Variants of an antibody Fv against a copper-binding protein from Burkholderiales

The target is a copper-binding protein from Burkholderiales, or possibly one domain of it: MPSGNQRVVQALAAALASTSFYAVNAVAQEATASGEVRRIDAAAGKITIKHGAIADLELPAMTLVYHIDAALLADIKPGDKVKFTAKRENSQYVITKISK

The starting Fv has a heavy chain (HC) and a light chain (LC), each numbered sequentially: VH: QVQLVQSGAEVKKPGSSVKVSCKASGYIFTMNALSWVRQAPGQGLEWIGGIIPSVDKTNYNAKFQGRVTITVDKSTTTAYMELSSLRSEDTAVYFCAREATLDATNGLDVWGQGTTVTVSS VL: DIQMTQSPSSLSASVGDRVTITCKASQSSSSDLAWYQQKPGKAPKFLIYAASNLASGVPDRFSGSGSGTDFTLTISSLQPEDFATYFCQQYWDPSFTFGQGTKLEIK

Structure prediction before any mutation:
Amino acid sequence: MPSGNQRVVQALAAALASTSFYAVNAVAQEATASGEVRRIDAAAGKITIKHGAIADLELPAMTLVYHIDAALLADIKPGDKVKFTAKRENSQYVITKISK
Amino acid sequence: QVQLVQSGAEVKKPGSSVKVSCKASGYIFTMNALSWVRQAPGQGLEWIGGIIPSVDKTNYNAKFQGRVTITVDKSTTTAYMELSSLRSEDTAVYFCAREATLDATNGLDVWGQGTTVTVSS
Amino acid sequence: DIQMTQSPSSLSASVGDRVTITCKASQSSSSDLAWYQQKPGKAPKFLIYAASNLASGVPDRFSGSGSGTDFTLTISSLQPEDFATYFCQQYWDPSFTFGQGTKLEIK
């Protein structure tokens, strides 16, 4: 009766499944895209960008408000065409890199 | 053919809530954002909010923040708008409308037929 | 929010007339502006996008122009089916706003 080995394997599989599930979700939701800056609210840590579809983030072509660290906004102005990297966190989109 | 079909008219008392449905067909539901817009009798159009169905991300007009909830059910390709704490000035026709993603625009290219909500004692 | 102001609020015109309706944004909306036609008891119909492009199936007597803050809808020769209310809408900002509407009535 392989109860001890089978229970240990099932417990490890469940733990690995839970860990893998968390890690996969965190990593799989980041992408680089291009767009045009429409509005900046540095005090709120927000930037509004018009962009095409971003398949890896499941976003259609649209104008969307992104969260951003104010330090990344140096030299970014409304009207600028930018390249940016964003990730999804809890139904919010956060820019981690941005450049002209 | 792209269609948005809304639920039927509702009569509500002040202080209650209403939930309007919008069934989408004829396109891939997750490819477009969807908006809710209302029109009081004899008045103009007022944007309530929108949702990105693929990711359940909402954006609300500040006027309605705290009273409105927009949701989707991707399995039935249906959007919902729930408005709470109803008042007489919430009497309006409520429309769902699809945001275009074609070449040039995020204008509202397809509209539902509208749902009349009457709030009265 | 970007406020959209239409002029005039209403006008009377005859079949065959040339009509111009204006829309002014409180801040620049670039060319991210749509126009809609609405008949009584009906949903709005998508008419013009990106300030100047006709939506599918819209007759070429309709035209749009402008960018920034000042936009115009023109109907070059009114037809009986054109008597309706017209709305502009900015989508430059994701908090969409509409003009108050322009009612075009038969004279």

All structures and binding outcomes described here are predicted, and none has been measured.

Trial 1 makes the mutation LC D32->Y in CDR-L1, where the aspartate forms salt bridges with target R38 and K50. Computed binding goes down, and the starting Fv remains the working design. The variant cannot be placed reliably on the target. A likely cause is that neutral tyrosine offers no counter-charge to these basic side chains.

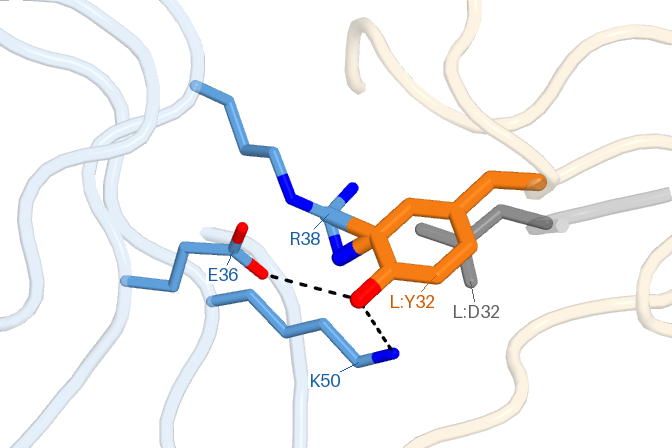
LC D32->Y near target E36, R38 and K50, with the old side chain gray, the new one orange and target residues blue, as in all close-ups. These views use one predicted model apiece and draw its polar contacts as dashes; the text goes by what most predictions agree on, which may be fewer bonds.

Trial 2 combines HC M31->L, HC N106->W and LC W92->E. The methionine grazes target P60, the asparagine rests against target M62, and the tryptophan lies against target R38. The combination is predicted to be severely damaging and is dropped. No dependable binding geometry emerges. A bulky indole at HC 106 might crowd the interface, but the three effects cannot be separated.

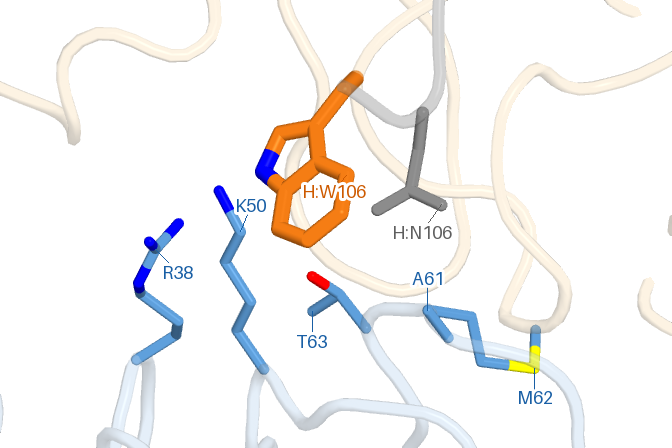
HC N106->W, with the variant overlaid on the earlier pose, near target R38, K50, A61, M62 and T63.

In trial 3, LC Y91->F removes the hydroxyl from a CDR-L3 residue in light contact with target T63. The variant comes out behind in the prediction and is not kept. Phenylalanine retains that faint contact, but HC N106 loses its packing against target M62, as does LC P94 against target T63. The hydroxyl may therefore help position the surrounding loops.

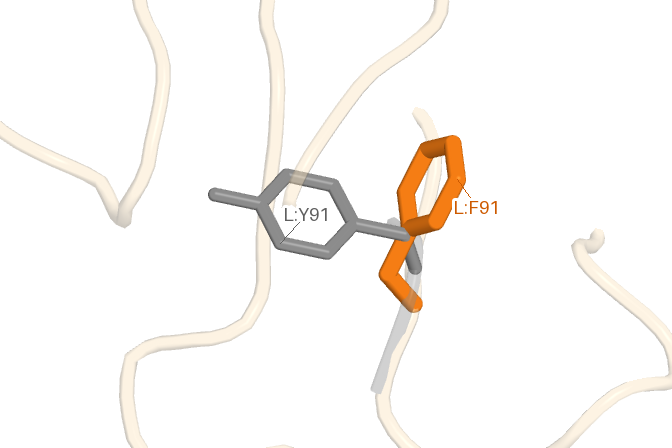
LC Y91->F, with no target residue near enough to be drawn.

Trial 4 introduces HC N106->S, shortening the CDR-H3 side chain that rests against target M62. Computed binding is essentially unchanged, and the working design keeps its asparagine. Serine makes no persistent contact with the target, which suggests that the original packing contributes little.

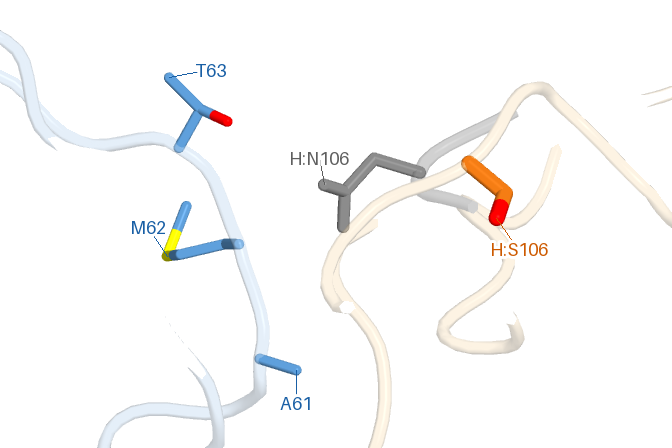
HC N106->S beside target A61, M62 and T63.

Trial 5 joins HC V55->N, LC D32->E and LC D93->S. The CDR-H2 valine sits against target E58 and R88, with a backbone hydrogen bond to the latter. LC D32 pairs with target R38 and K50, and LC D93 with target R39. The set is predicted to destabilize the complex greatly and is discarded. Its contacts are too uncertain to describe. Losing an acid, lengthening another or making a nonpolar site polar could each contribute.

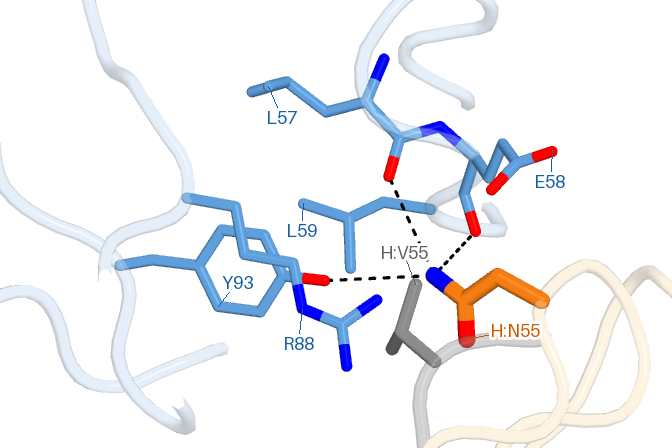
HC V55->N among target L57, E58, L59, R88 and Y93.

Trial 6 comprises HC V55->D, HC K57->N and LC W92->Y. The valine contacts target E58 and R88, the lysine lies along target L64 and Y93, and the tryptophan meets target R38. Together the mutations are computed to be unfavorable, and none is retained. The Fv has no well-defined placement. Repulsion between the new aspartate and target E58 is plausible, as is a loss of nonpolar packing at HC 57, but neither is isolated.

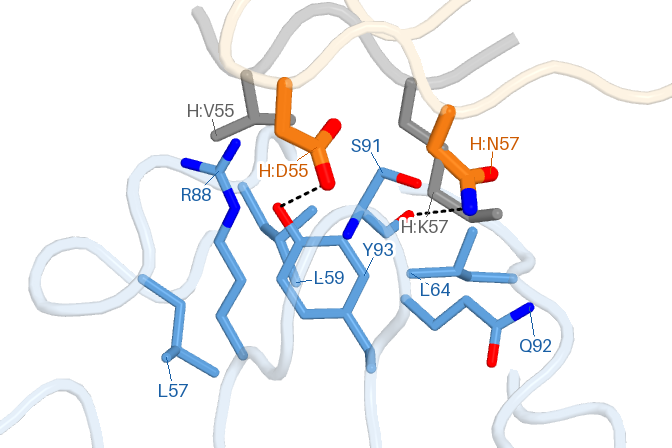
HC V55->D and HC K57->N near target L57, L59, L64, R88 and Y93.

In trial 7, HC I52->M replaces a CDR-H2 residue nestled against target P60 and M62. Computed binding goes down sharply, so isoleucine stays. The model gives no trustworthy arrangement of the complex. Since both residues are hydrophobic and similar in size, the site may depend on the compact, branched shape of isoleucine.

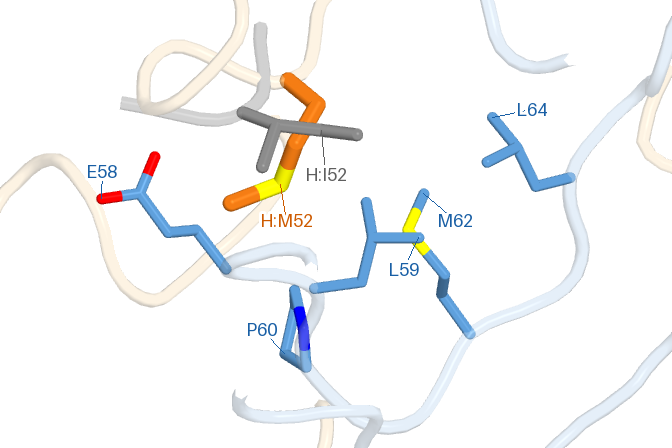
HC I52->M beside target E58, L59, P60, M62 and L64.

Trial 8, LC D32->K, reverses the charge of the residue that bridges target R38 and K50. The mutation is computed to be highly unfavorable and is rejected. Although the new contacts cannot be assigned, lysine would both remove the salt bridges and bring positive charge to a positive patch. This may explain why it costs more than tyrosine.

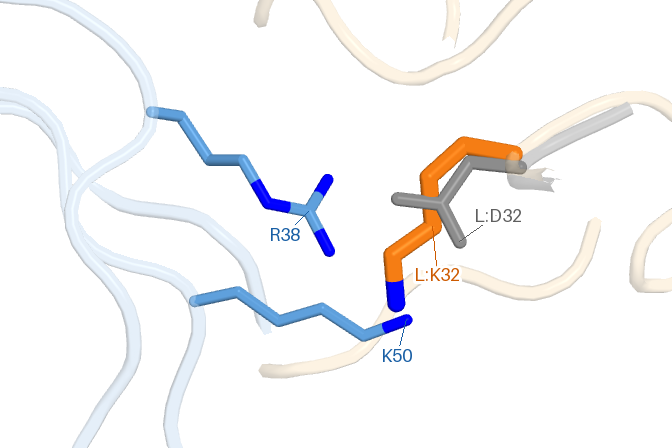
LC D32->K, with the variant overlaid on the earlier pose, beside target R38 and K50.

Trial 9 makes HC K57->F in CDR-H2, where the lysine lies along target L64 and Y93. The mutation is predicted to stabilize the complex and enters the working design. Phenylalanine keeps those neighbours and also reaches target R88, S91 and Q92. Elsewhere, LC P94 gains packing with target V65, while HC V55 loses it with target R88 and HC N106 with target M62. The ring probably covers this partly hydrophobic surface better, and the swap also removes a positive charge near target R88.

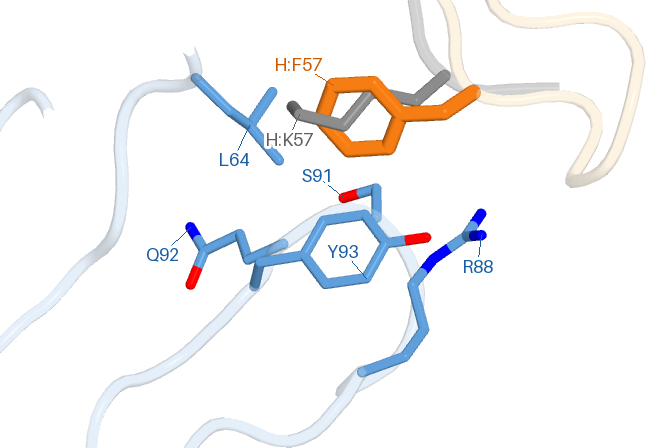
HC K57->F among target L64, R88, S91, Q92 and Y93.

Trial 10 combines HC I52->K, HC T101->D and LC Q27->V. The isoleucine sits against target P60 and M62, while the threonine only brushes target A61 and the glutamine target R39. The variant comes out far behind in the prediction and is set aside. No reliable docking is obtained. Charge at the nonpolar HC 52 site is a reasonable suspect, given its sensitivity in trial 7, though the other mutations may share the blame.

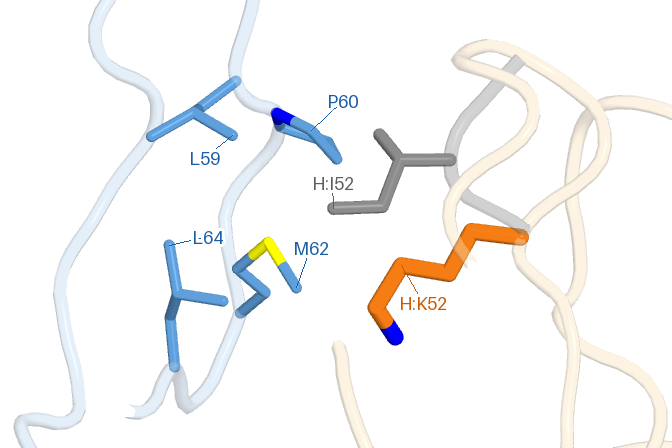
HC I52->K near target L59, P60, M62 and L64.

Trial 11 brings together HC D103->E, HC T105->I and LC D32->K. In the working design, HC D103 grazes target K50, HC T105 has no lasting target contact, and LC D32 forms a salt bridge with target R38. Computed binding goes down steeply, and the set is dropped. The binding mode is unresolved. The LC 32 charge reversal was very costly alone and could account for this, so little can be inferred about the HC mutations.

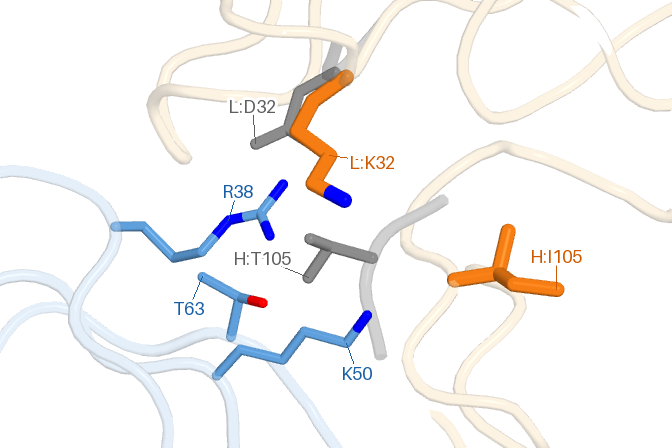
LC D32->K and HC T105->I, with the variant overlaid on the earlier pose, near target R38, K50 and T63.

In trial 12, LC W92->D replaces the CDR-L3 tryptophan lying against target R38. The mutation is predicted to be advantageous and is carried forward. Aspartate still packs against that arginine and adds a salt bridge to it. LC P94 gains contact with target L64, while HC F57 loses its packing with target S91. Charge pairing seems to serve better here than aromatic bulk. The similar glutamate of trial 2 may have been masked by its companion mutations, or may be too long.

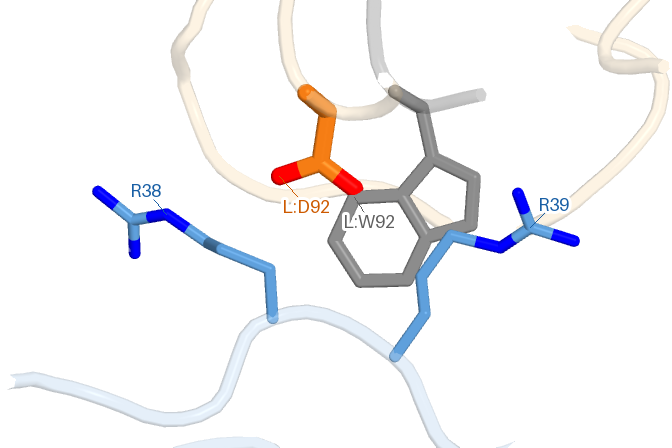
LC W92->D beside target R38 and R39.

Trial 13 applies HC F57->H, LC D92->W and LC P94->D. The phenylalanine contacts target L64, R88 and Y93, the aspartate pairs with target R38, and the proline lies across target T48, T63, L64 and V65. The set is predicted to be strongly damaging and is not adopted. The Fv shifts on the target. Histidine keeps target Y93 and hydrogen-bonds to the backbone of target S91, while tryptophan meets target R38 through packing and a backbone hydrogen bond. LC D94 hydrogen-bonds to target T48, touches target V65 and, like LC D1, forms a salt bridge with target R39. These polar gains apparently cannot repay the lost packing around target L64 and the lost LC 92 salt bridge, although each mutation's share is unknown.

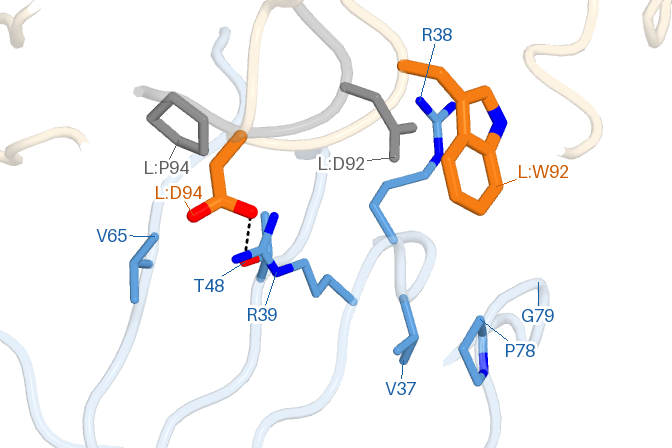
LC P94->D and LC D92->W near target V37, R38, R39, T48 and V65.

Trial 14 makes HC M31->K at a CDR-H1 position that only skims target P60. Computed binding goes up, and lysine joins the working design. Its contact with that proline is just as marginal. HC F57 regains target S91, and LC D93 loses packing against target R39. These contacts do not explain the gain.

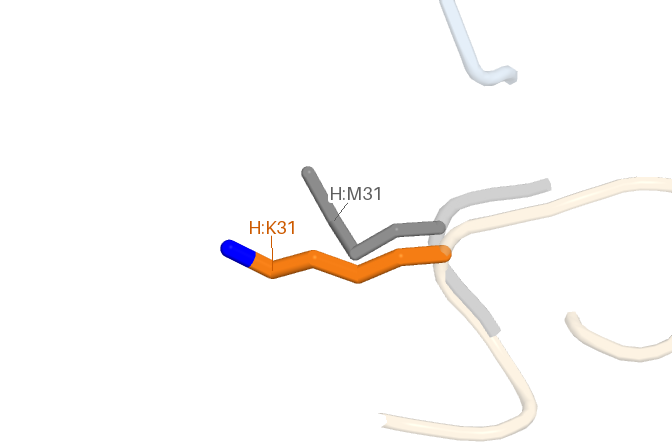
HC M31->K, with no target residue near enough to be drawn.

In trial 15, HC F57->S removes the ring that sits against target L64, R88, S91 and Y93. The mutation is predicted to destabilize the complex severely, and phenylalanine is kept. Serine makes only glancing contact with target S91 and Y93, although LC D93 recovers its packing with target R39. This supports the inference that HC 57 needs a large nonpolar surface.

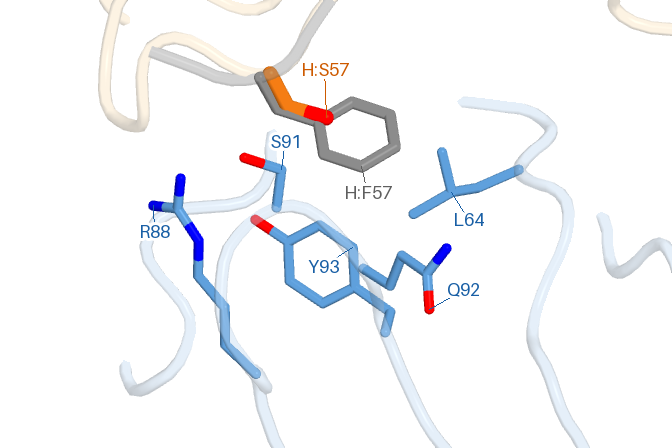
HC F57->S among target L64, R88, S91, Q92 and Y93.

Trial 16 introduces LC Q27->T in CDR-L1, where the glutamine now hydrogen-bonds to target R39. The mutation is predicted to be tolerated, with no clear change, and the working design stays as it is. Threonine has no stable target contact, and packing against target R39 passes from LC I2 to LC D93. The hydrogen bond appears dispensable, perhaps because the arginine has other partners nearby.

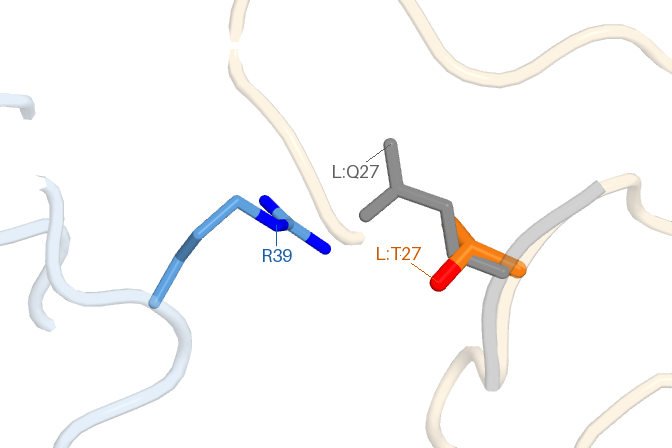
LC Q27->T beside target R39.

Trial 17 combines HC A33->P in CDR-H1 with HC E99->M and HC A104->N in CDR-H3. None of the original residues contacts the target consistently. The variant comes out ahead in the prediction and becomes the working design. Proline settles against target P60, methionine meets target M62, and asparagine grazes target K50. LC D93 replaces LC I2 against target R39, while HC I52 gives up target P60 and LC P94 gives up target T48. Better nonpolar coverage of target P60 and M62 is a plausible reason, but no single mutation can be credited.

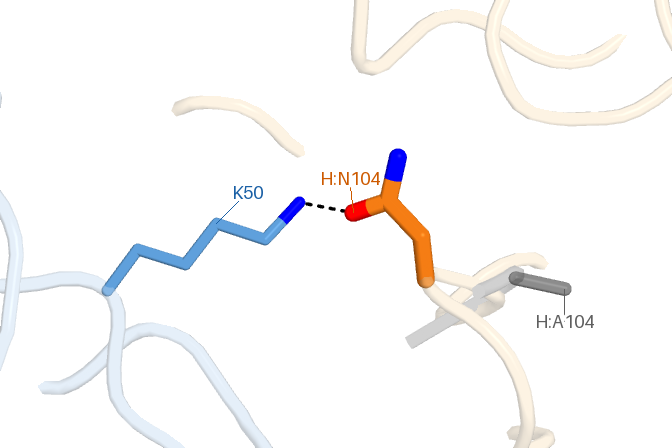
HC A104->N beside target K50, with the old binder overlaid on the new pose.

Trial 18 makes LC D32->I, exchanging the salt-bridge partner of target R38 and K50 for a hydrophobic residue. The mutation is computed to be very unfavorable and is rejected. The Fv moves, leaving isoleucine in only faint contact with target R38 and T63. Among other rearrangements, HC F57 trades target L64 for Q92, HC M99 loses target M62, and LC D93 approaches the like-charged target D41. The salt bridges of LC D32 probably help orient the whole Fv.

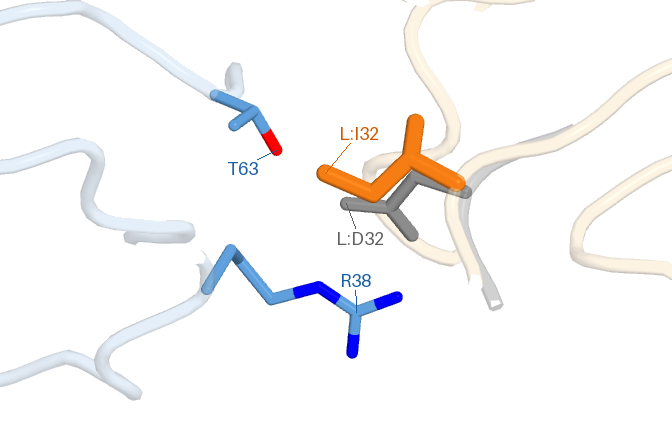
LC D32->I near target R38 and T63, with the old binder overlaid on the new pose.

The best design overall is that of trial 17, carrying HC M31->K, HC A33->P, HC K57->F, HC E99->M, HC A104->N and LC W92->D. It comes out far ahead of the starting Fv in the prediction, and its interface is modelled with confidence.

Its sequence is: VH: QVQLVQSGAEVKKPGSSVKVSCKASGYIFTKNPLSWVRQAPGQGLEWIGGIIPSVDFTNYNAKFQGRVTITVDKSTTTAYMELSSLRSEDTAVYFCARMATLDNTNGLDVWGQGTTVTVSS VL: DIQMTQSPSSLSASVGDRVTITCKASQSSSSDLAWYQQKPGKAPKFLIYAASNLASGVPDRFSGSGSGTDFTLTISSLQPEDFATYFCQQYDDPSFTFGQGTKLEIK

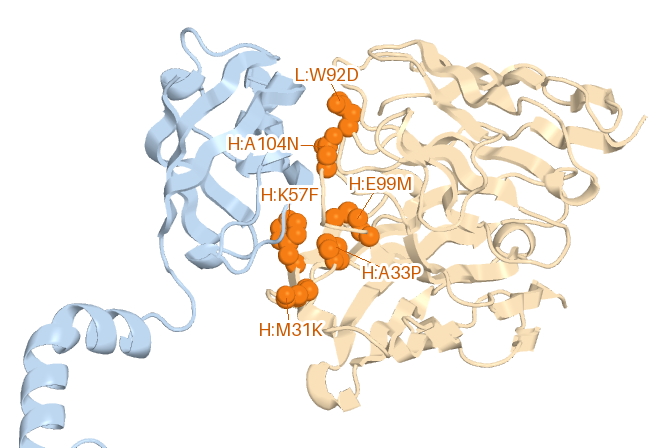
The whole final complex, with the target pale blue, the binder pale orange and side chains that differ from the start as orange spheres.

Against this target, the predictions favor an acidic LC surface facing the basic patch of target R38, R39 and K50. Aspartates at LC 32, 92 and 93 supply the salt bridges, with the clearest evidence at LC 32, where every variant lacking aspartate comes out behind. Beside them, LC P94 provides compact nonpolar packing across target T63, L64 and V65.

On the HC side, the predictions favor closely fitted hydrophobic residues: phenylalanine at HC 57 against target L64, R88 and Y93, and isoleucine at HC 52 against target M62. HC P33 and HC M99 cover target P60 and M62, though they are supported only as a group with HC N104. HC S54 and HC V55 add backbone-mediated hydrogen bonds with target E58 and R88, respectively. Lysine at HC 31 and tyrosine at LC 91 are preferred despite little direct contact, whereas HC 106 tolerates serine and LC 27 threonine. The changes computed to be worth avoiding are neutral or positive residues at LC 32, a small polar residue at HC 57, and a change of shape at HC 52. Charged residues at HC 52, HC 55 and LC 94 also look unfavorable, although that evidence comes only from combined mutations.